# Minibinder substitutions against a peptidase S9 catalytic domain

The target is the peptidase S9 prolyl oligopeptidase catalytic domain-containing protein from the FCB group.

Target sequence: MGVAHPDSLLLMGWSYGAYMTSFAVTRTDRFKAASMGAGLPNLVSMVTTTDIGEYLVAHMGGEEFWEDYEGYERHSAMYRIANVETPTQVIHGENDLRVPFTQGQEFYRALGRLGVPTEMIVLPRTPHGPREPKLQMEVSKIIMKWFDKHLRPSGPKITTE

Starting binder sequence: MSKPERIFEKLLKLADQIEKGVIELPNVELLFDDDDDDDDEEGKLYEFTDEGVSAFLYNRRKR

Co-folded model of the target and the binder:
Amino acid sequence: MGVAHPDSLLLMGWSYGAYMTSFAVTRTDRFKAASMGAGLPNLVSMVTTTDIGEYLVAHMGGEEFWEDYEGYERHSAMYRIANVETPTQVIHGENDLRVPFTQGQEFYRALGRLGVPTEMIVLPRTPHGPREPKLQMEVSKIIMKWFDKHLRPSGPKITTE
Amino acid sequence: MSKPERIFEKLLKLADQIEKGVIELPNVELLFDDDDDDDDEEGKLYEFTDEGVSAFLYNRRKR
């Protein structure tokens, strides 16, 4: 019943978009739910575990994390994760060497410790992101199921006319 | 202002426009193609950004 509820905003992204998803949920509670796929919420550990560390350093303006610790901390959701209230789904490929699996694992486990609704979906034997259309469709269904779960309840019951 | 901060500000502005009814978006949908056309996104040339799908889904109504 659309008239009984205001629109709900949902946020999702993959890879860099998942980085931005994690960035955003530490800074706003505008979204009813979020989903991050192959996200990188901890740039400090990312630099020395990714197979493209030089590109990450260039993205950070050429600074290593030990040369600009404040910049890496400020841009890493992990160090603001106590601010998160948004239910957040984490999806990650088990064999992701571009964005190491532990990036998603950290975020998921920290949210669990904070009591924020969360789930982690591990894509077995999957590298950085699903490339096949059939797998992409299955991941899309998993994300939609998460979003549907958090778009309820529609019935708080305000006025339904 | 850093690139992620600029993207975040754009995201908040878009959210405001949707909430006020200034623009209308379709129902929630998952997008794996990245609209990474932010002018400041330069470090995504390599495979790290090939699959960088940035999709911001908005649900305008509930059923």
């Amino acid at each position: 019943m659309g008239v009984a509820h205001p629109d709900s905003l949902l946020l999702m992204g993959w890879s860099y978009g998942a980085y931005m998803t994690s960035f955003a949920v530490t800074r706003t509670d505008r979204f009813k739910a979020a989903s991050m796929g192959a996200g990188l919420p901890n740039l400090v550990s990312m630099v020395t575990t990714t197979d493209i560390g030089e590109y990450l350093v260039a993205h950070m303006g050429g600074e290593e994390f030990w040369e600009d610790y404040e910049g890496y901390e400020r841009h890493s959701a992990m160090y603001r994760i106590a601010n998160v209230e948004t239910p957040t789904q984490v999806i990650h490929g088990e064999n992701d060497l571009r964005v190491p699996f532990t990036q998603g694992q950290e975020f998921y486990r920290a949210l669990g410790r904070l009591g924020v609704p969360t789930e982690m979906i591990v894509l077995p034997r999957t590298p950085h992101g699903p490339r096949e259309p059939k797998l992409q469709m299955e991941v899309s269904k998993i994300i939609m199921k998460w979003f549907d779960k958090h778009l309820r309840p529609s019935g708080p019951k305000i006025t339904t006319e | 202002m850093s690139k992620p901060e600029r993207i975040f500000e754009k995201l908040l502005k878009l959210a405001d426009q949707i909430e006020k009814g200034v623009i209308e978006l379709p129902n929630v949908e998952l997008l794996f193609d990245d609209d990474d056309d932010d002018d400041d996104e330069e470090g995504k040339l390599y495979e790290f950004t090939d699959e960088g799908v940035s999709a911001f889904l908005y649900n305008r109504r509930k059923r």

All structures and binding outcomes described here are computed, not measured.

## The first helix and its surroundings

The first candidate carries D16→W, replacing a binder aspartate that forms a salt bridge with target R30. Predicted binding deteriorates versus the starting design. No reliable pose emerges, but tryptophan cannot supply the negative charge that pairs with arginine, which may explain the loss.

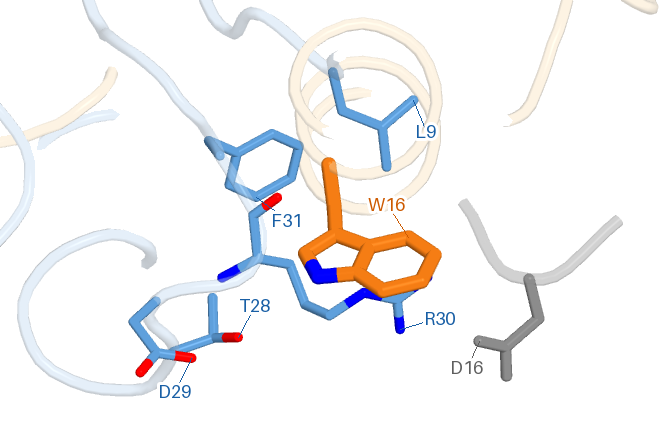
D16→W overlaid on the earlier pose near target T28, D29 and R30, with the old side chain gray, the new one orange and target residues blue. Throughout, dashed lines are the polar contacts of just the one model drawn; the discussion ignores those that don't recur across predictions.

The next candidate combines F8→V, L30→F and F56→M. Binder F8 rests against target F23, A24, R27 and T28, binder L30 meets target M12, S140 and I143, and binder F56 only grazes target L10 to M12. The predicted effect is weaker binding. The complex cannot be modelled with confidence. Valine would cover less surface than the ring at position 8, although any of the substitutions could be responsible.

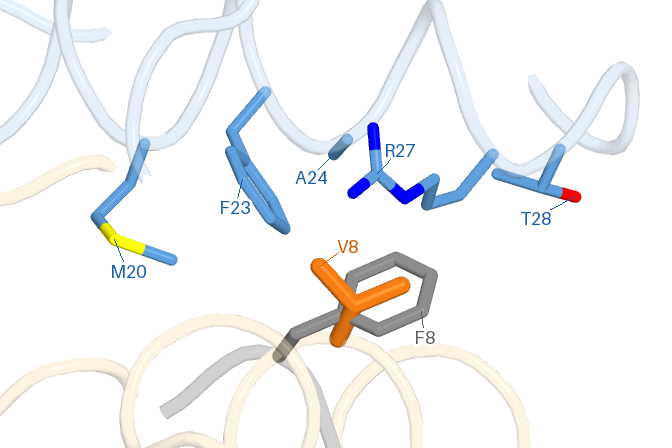
F8→V beside target F23, A24, R27 and T28.

E51→K reverses the charge of a binder loop residue with no stable target contact. The binder is predicted to hold the target about as firmly, and the starting design remains the running best. Lysine finds no partner either, which probably explains the tolerance, though the pose shifts and binder V28 leaves target M144.

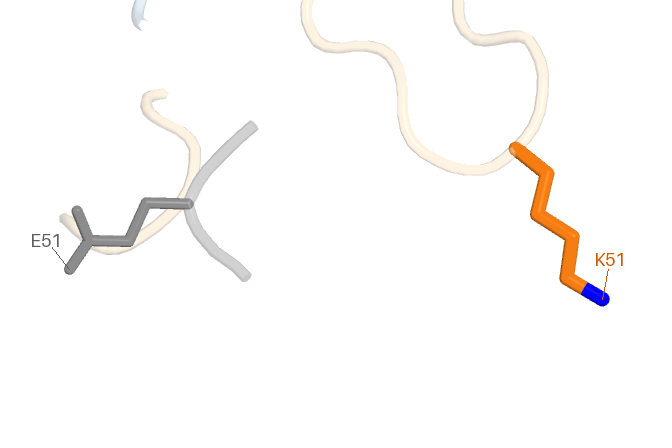
E51→K, with the old binder overlaid on the new pose and no target residue close enough to draw.

E19→R reverses another charge, this time on a binder helix residue salt-bridged to target R30. Introducing it is expected to raise binding greatly, and this candidate becomes the running best. The arginine lies against target H5 and hydrogen-bonds to it. The pose shifts: binder K3 reaches target Y16, binder L57 meets target L11, and binder R60 forms a backbone hydrogen bond with target S8. Binder L11 loses target L11 and F31, and binder V28 loses target M144. The benefit may come from this reseating as much as from the arginine's own contacts.

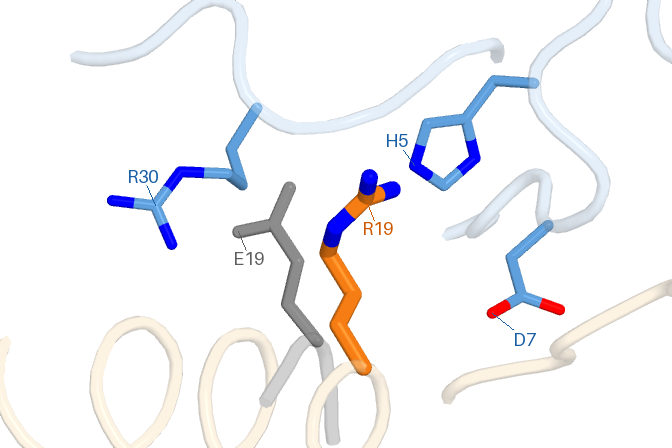
E19→R with target H5, D7 and R30.

## The helix and third strand

K3→W, A15→K and R61→V are introduced together. Binder K3 contacts target Y16 and H59, while binder A15 just brushes target L9 and R30, and binder R61 target P6 and D7. Calculations indicate that the set strongly disfavors complex formation. No dependable pose results. A lysine at position 15 might crowd or repel target R30, but its effect is not isolated.

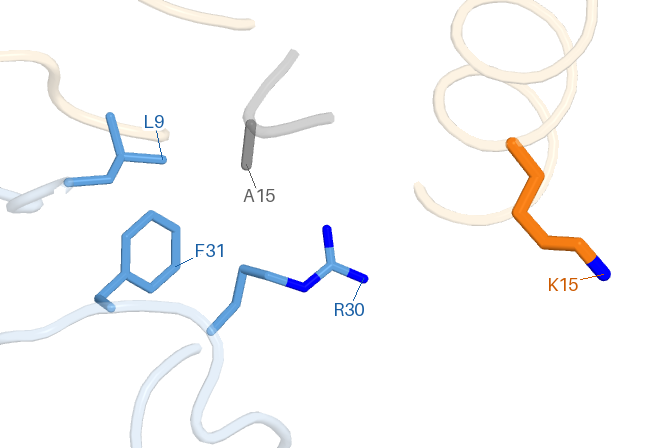
A15→K overlaid on the earlier pose near target L9, R30 and F31.

Another candidate combines R19→N, L57→Q and R60→N. Binder R19 engages target H5, and binder L57 sits against target L9, L11 and F31. Binder R60, besides its backbone bond, pairs with target D148 and touches L151. Predicted binding falls far below the running best. The pose is uncertain, so the cause is too, though a polar glutamine seems ill suited to the hydrophobic surroundings of position 57.

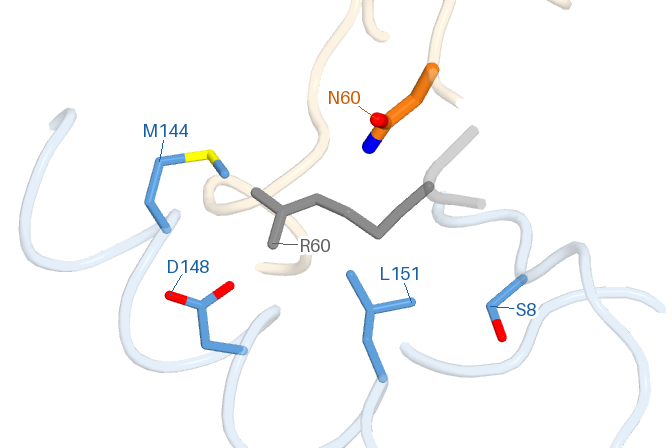
R60→N overlaid on the earlier pose near target S8, D148 and L151.

Y58→F removes the hydroxyl from a binder strand residue that bonds to the backbone of target L10 and lies against L10, M144 and F147. The computed result is much weaker binding. Phenylalanine keeps the backbone bond but loses target F147. The pose shifts, separating binder L57, N59 and R60 from target L11, D7 and S8, respectively. The strand appears less well seated, although no hydrogen bond from the tyrosine hydroxyl to the target accounts for this.

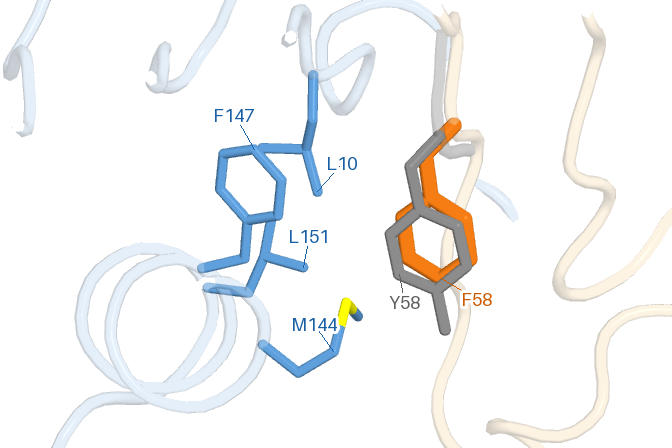
Y58→F among target L10, M144, F147 and L151.

L12→I, A55→L and R60→V come next. Binder L12 touches target T28, binder A55 hardly reaches target L11 and M12, and binder R60 contacts target S8, D148 and L151. With these substitutions, the binder is predicted to hold the target more firmly, and all three enter the running best. Binder I12 retains T28, while L55 reaches target L11, G17 and M20. Binder V60 gives up the salt bridge but keeps the S8 backbone bond and the L151 contact, and binder L11 regains target L11 and F31. Fuller hydrophobic packing and valine's preference for strands are plausible contributors, but no substitution can be credited individually.

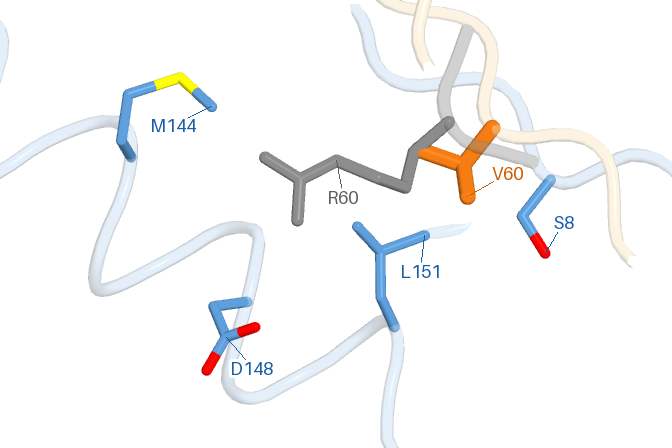
R60→V with target S8, D148 and L151.

## Around target Y16

V53→Q changes a binder strand residue that rests on target Y16. It is expected to lower binding sharply. Glutamine still touches Y16, and binder N59 loses target D7. A compact nonpolar side chain may suit the aromatic ring better than a flexible amide, though the contacts hardly explain so large a drop.

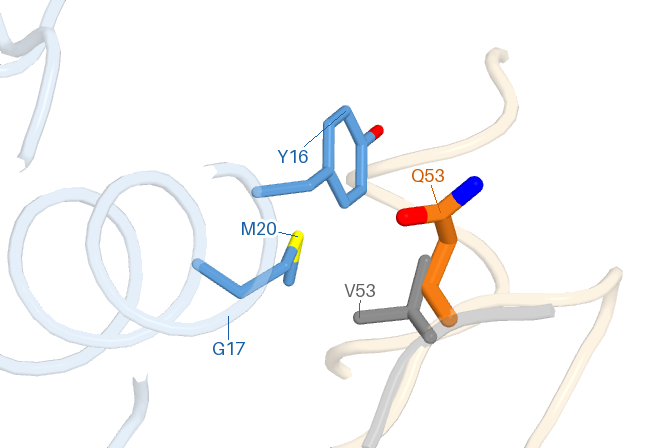
V53→Q near target Y16, G17 and M20.

K3→M alters a binder helix residue that also lies against target Y16. Calculations indicate that it is roughly neutral toward complex formation, and it is not retained. Methionine keeps Y16 and adds target H59, suggesting that a long, flexible side chain can serve here without a charge.

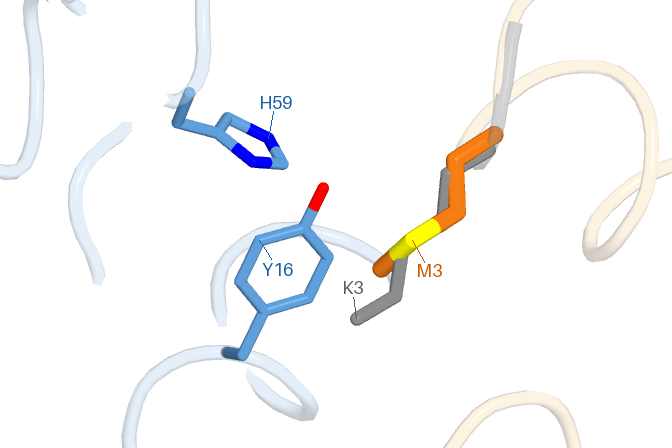
K3→M with target Y16 and H59.

## The strand pairing and central helix face

G43→I, Y58→F and N59→H are combined. Binder G43 has no lasting target contact, binder Y58 meets target L10, M144 and F147, and binder N59 touches target D7 and L9. Predicted binding holds steady versus the running best, which stays unchanged. Binder I43 makes no steady contact, F58 keeps the tyrosine's partners, and H59 adds a hydrogen bond to target D7. Binder R19 gains target L9 and bonds to D7, including a salt bridge, while binder R61 loses its own bridge to D7 and binder L57 leaves target L9. These gains and losses may cancel.

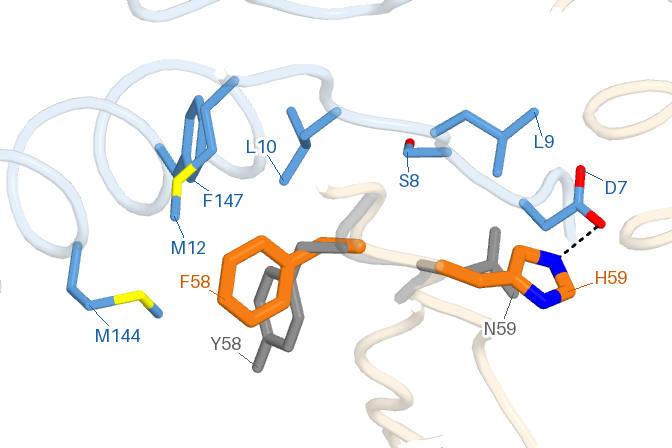
Y58→F and N59→H along target D7 to L10, with M144 and F147.

The following candidate carries F8→Y, D35→E and F56→Y. Binder F8 lies on target F23, A24, R27 and T28, binder D35 has no stable partner, and binder F56 contacts target M12 through both packing and a backbone bond. Binding is expected to be weaker. Both tyrosines preserve the old contacts, Y8 adds a hydrogen bond to the backbone of target R27, and E35 stays unengaged. Binder A15 gains target F31, but binder R61 loses target D7, which may contribute to the decline.

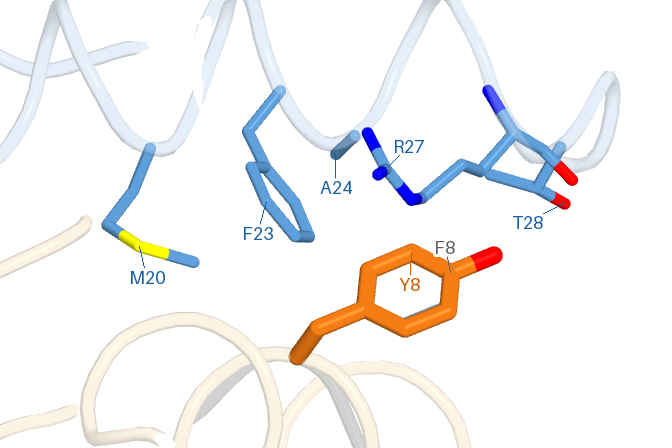
F8→Y beside target F23, A24, R27 and T28.

F8→Y is then paired with E47→R and Y58→F. Binder E47 has no persistent target contact, whereas the two rings occupy the patches around target F23 and L10. The modelled binder holds the target about as firmly, leaving the running best in place. Binder Y8 again bonds to target R27, R47 finds no partner, and F58 loses target F147. These contacts do not explain why the combination is tolerated.

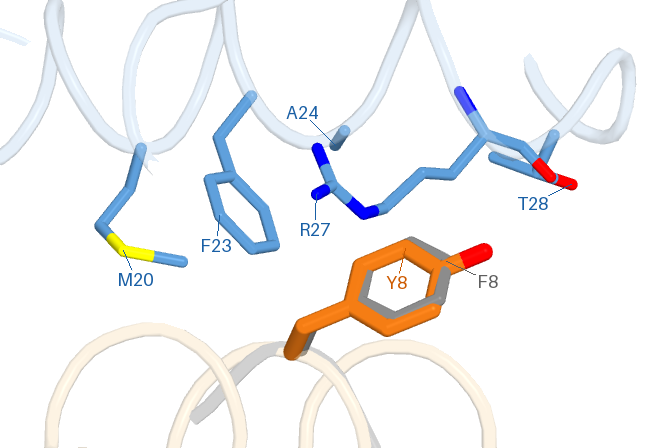
F8→Y with target M20, F23, A24, R27 and T28.

F8→Y alone adds a hydroxyl to the binder ring lying on target F23, A24, R27 and T28. It is predicted to lower binding. The bond to the R27 backbone forms and binder A15 gains target F31, but binder Y58 loses target F147. The extra hydrogen bond may not repay the cost of removing water from the hydroxyl.

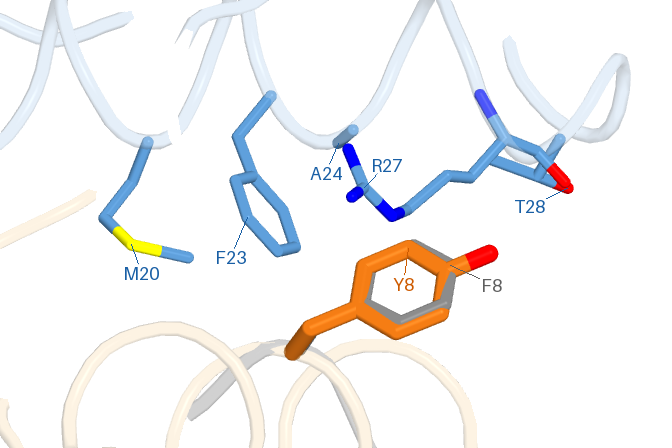
F8→Y next to target F23, R27 and T28.

Y58→F is now tested alone on the current running best, where the tyrosine contacts target L10, M144 and F147. Calculations indicate that it strongly disfavors complex formation. Phenylalanine keeps those partners and adds target M12, yet binder N59 and R61 both lose target D7. Tyrosine may help seat the strand indirectly, a role that accompanying substitutions could offset in the tolerated combinations.

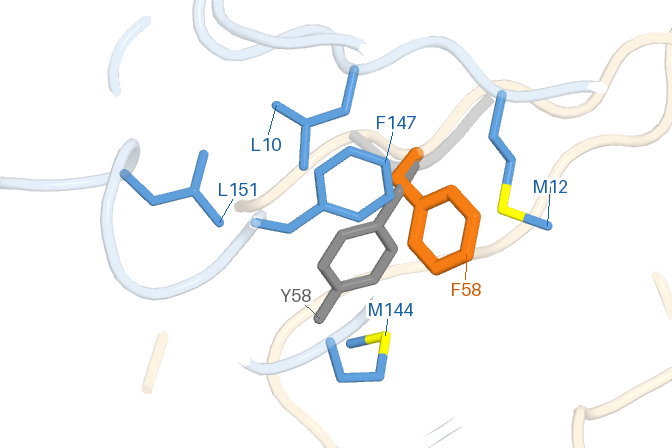
Y58→F among target L10, M12, M144 and F147.

I12→R, A15→W and L55→N are introduced together. Binder I12 touches target T28, binder A15 skims target L9 and R30, and binder L55 nestles against target L11, G17 and M20. Predicted binding deteriorates severely. No trustworthy pose is obtained. Crowding at position 15 and a polar group in the hydrophobic site at position 55 are both possible causes.

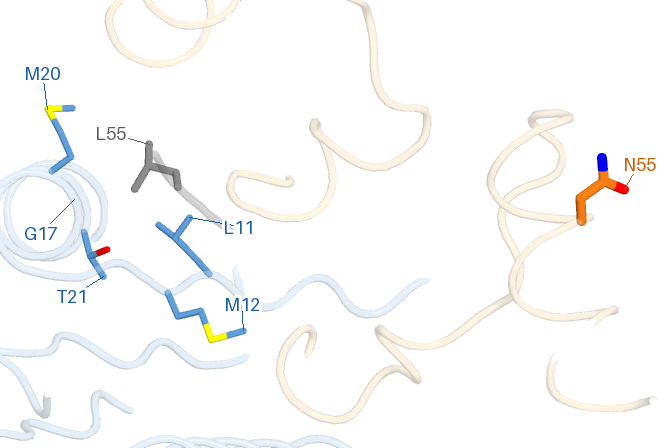
L55→N overlaid on the earlier pose near target L11, G17 and M20.

## The overall interface

The best design carries L12→I, E19→R, A55→L and R60→V. It has a confidently modelled interface and is predicted to bind far better than the starting design.

Final binder sequence: MSKPERIFEKLIKLADQIRKGVIELPNVELLFDDDDDDDDEEGKLYEFTDEGVSLFLYNVRKR

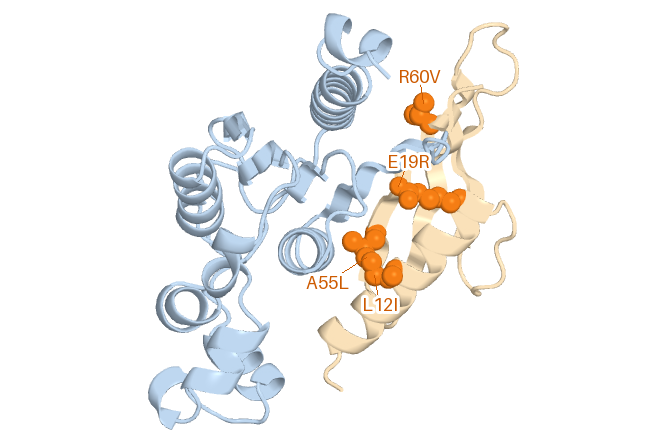
The final complex, with the target pale blue, the binder pale orange and side chains that differ from the start as orange spheres.

The predictions favor a binder that lays a helix across target M20, F23 and T28 while pairing a strand with the target's edge. Binder positions 56, 58, 60 and 62 bond to the backbones of target M12, L10, S8 and P6. Along that strand, the preferred design has nonpolar V53, L55, L57 and V60, with tyrosine at 58 against target M144 and F147.

On the helix, the predictions favor phenylalanine at 8 and support keeping hydrophobic residues at 11 and 12 and aspartate at 16 opposite target R30. Arginine is preferred to glutamate at 19, even though it ends up near the like charge of R30. Binder position 3 accepts lysine or methionine, and loop position 51 either charge.

The substitutions to avoid on their own are D16→W, V53→Q, F8→Y and Y58→F. Large residues at 15 and polar ones at 55 or 57 also look unfavorable, though that evidence comes only from combined substitutions.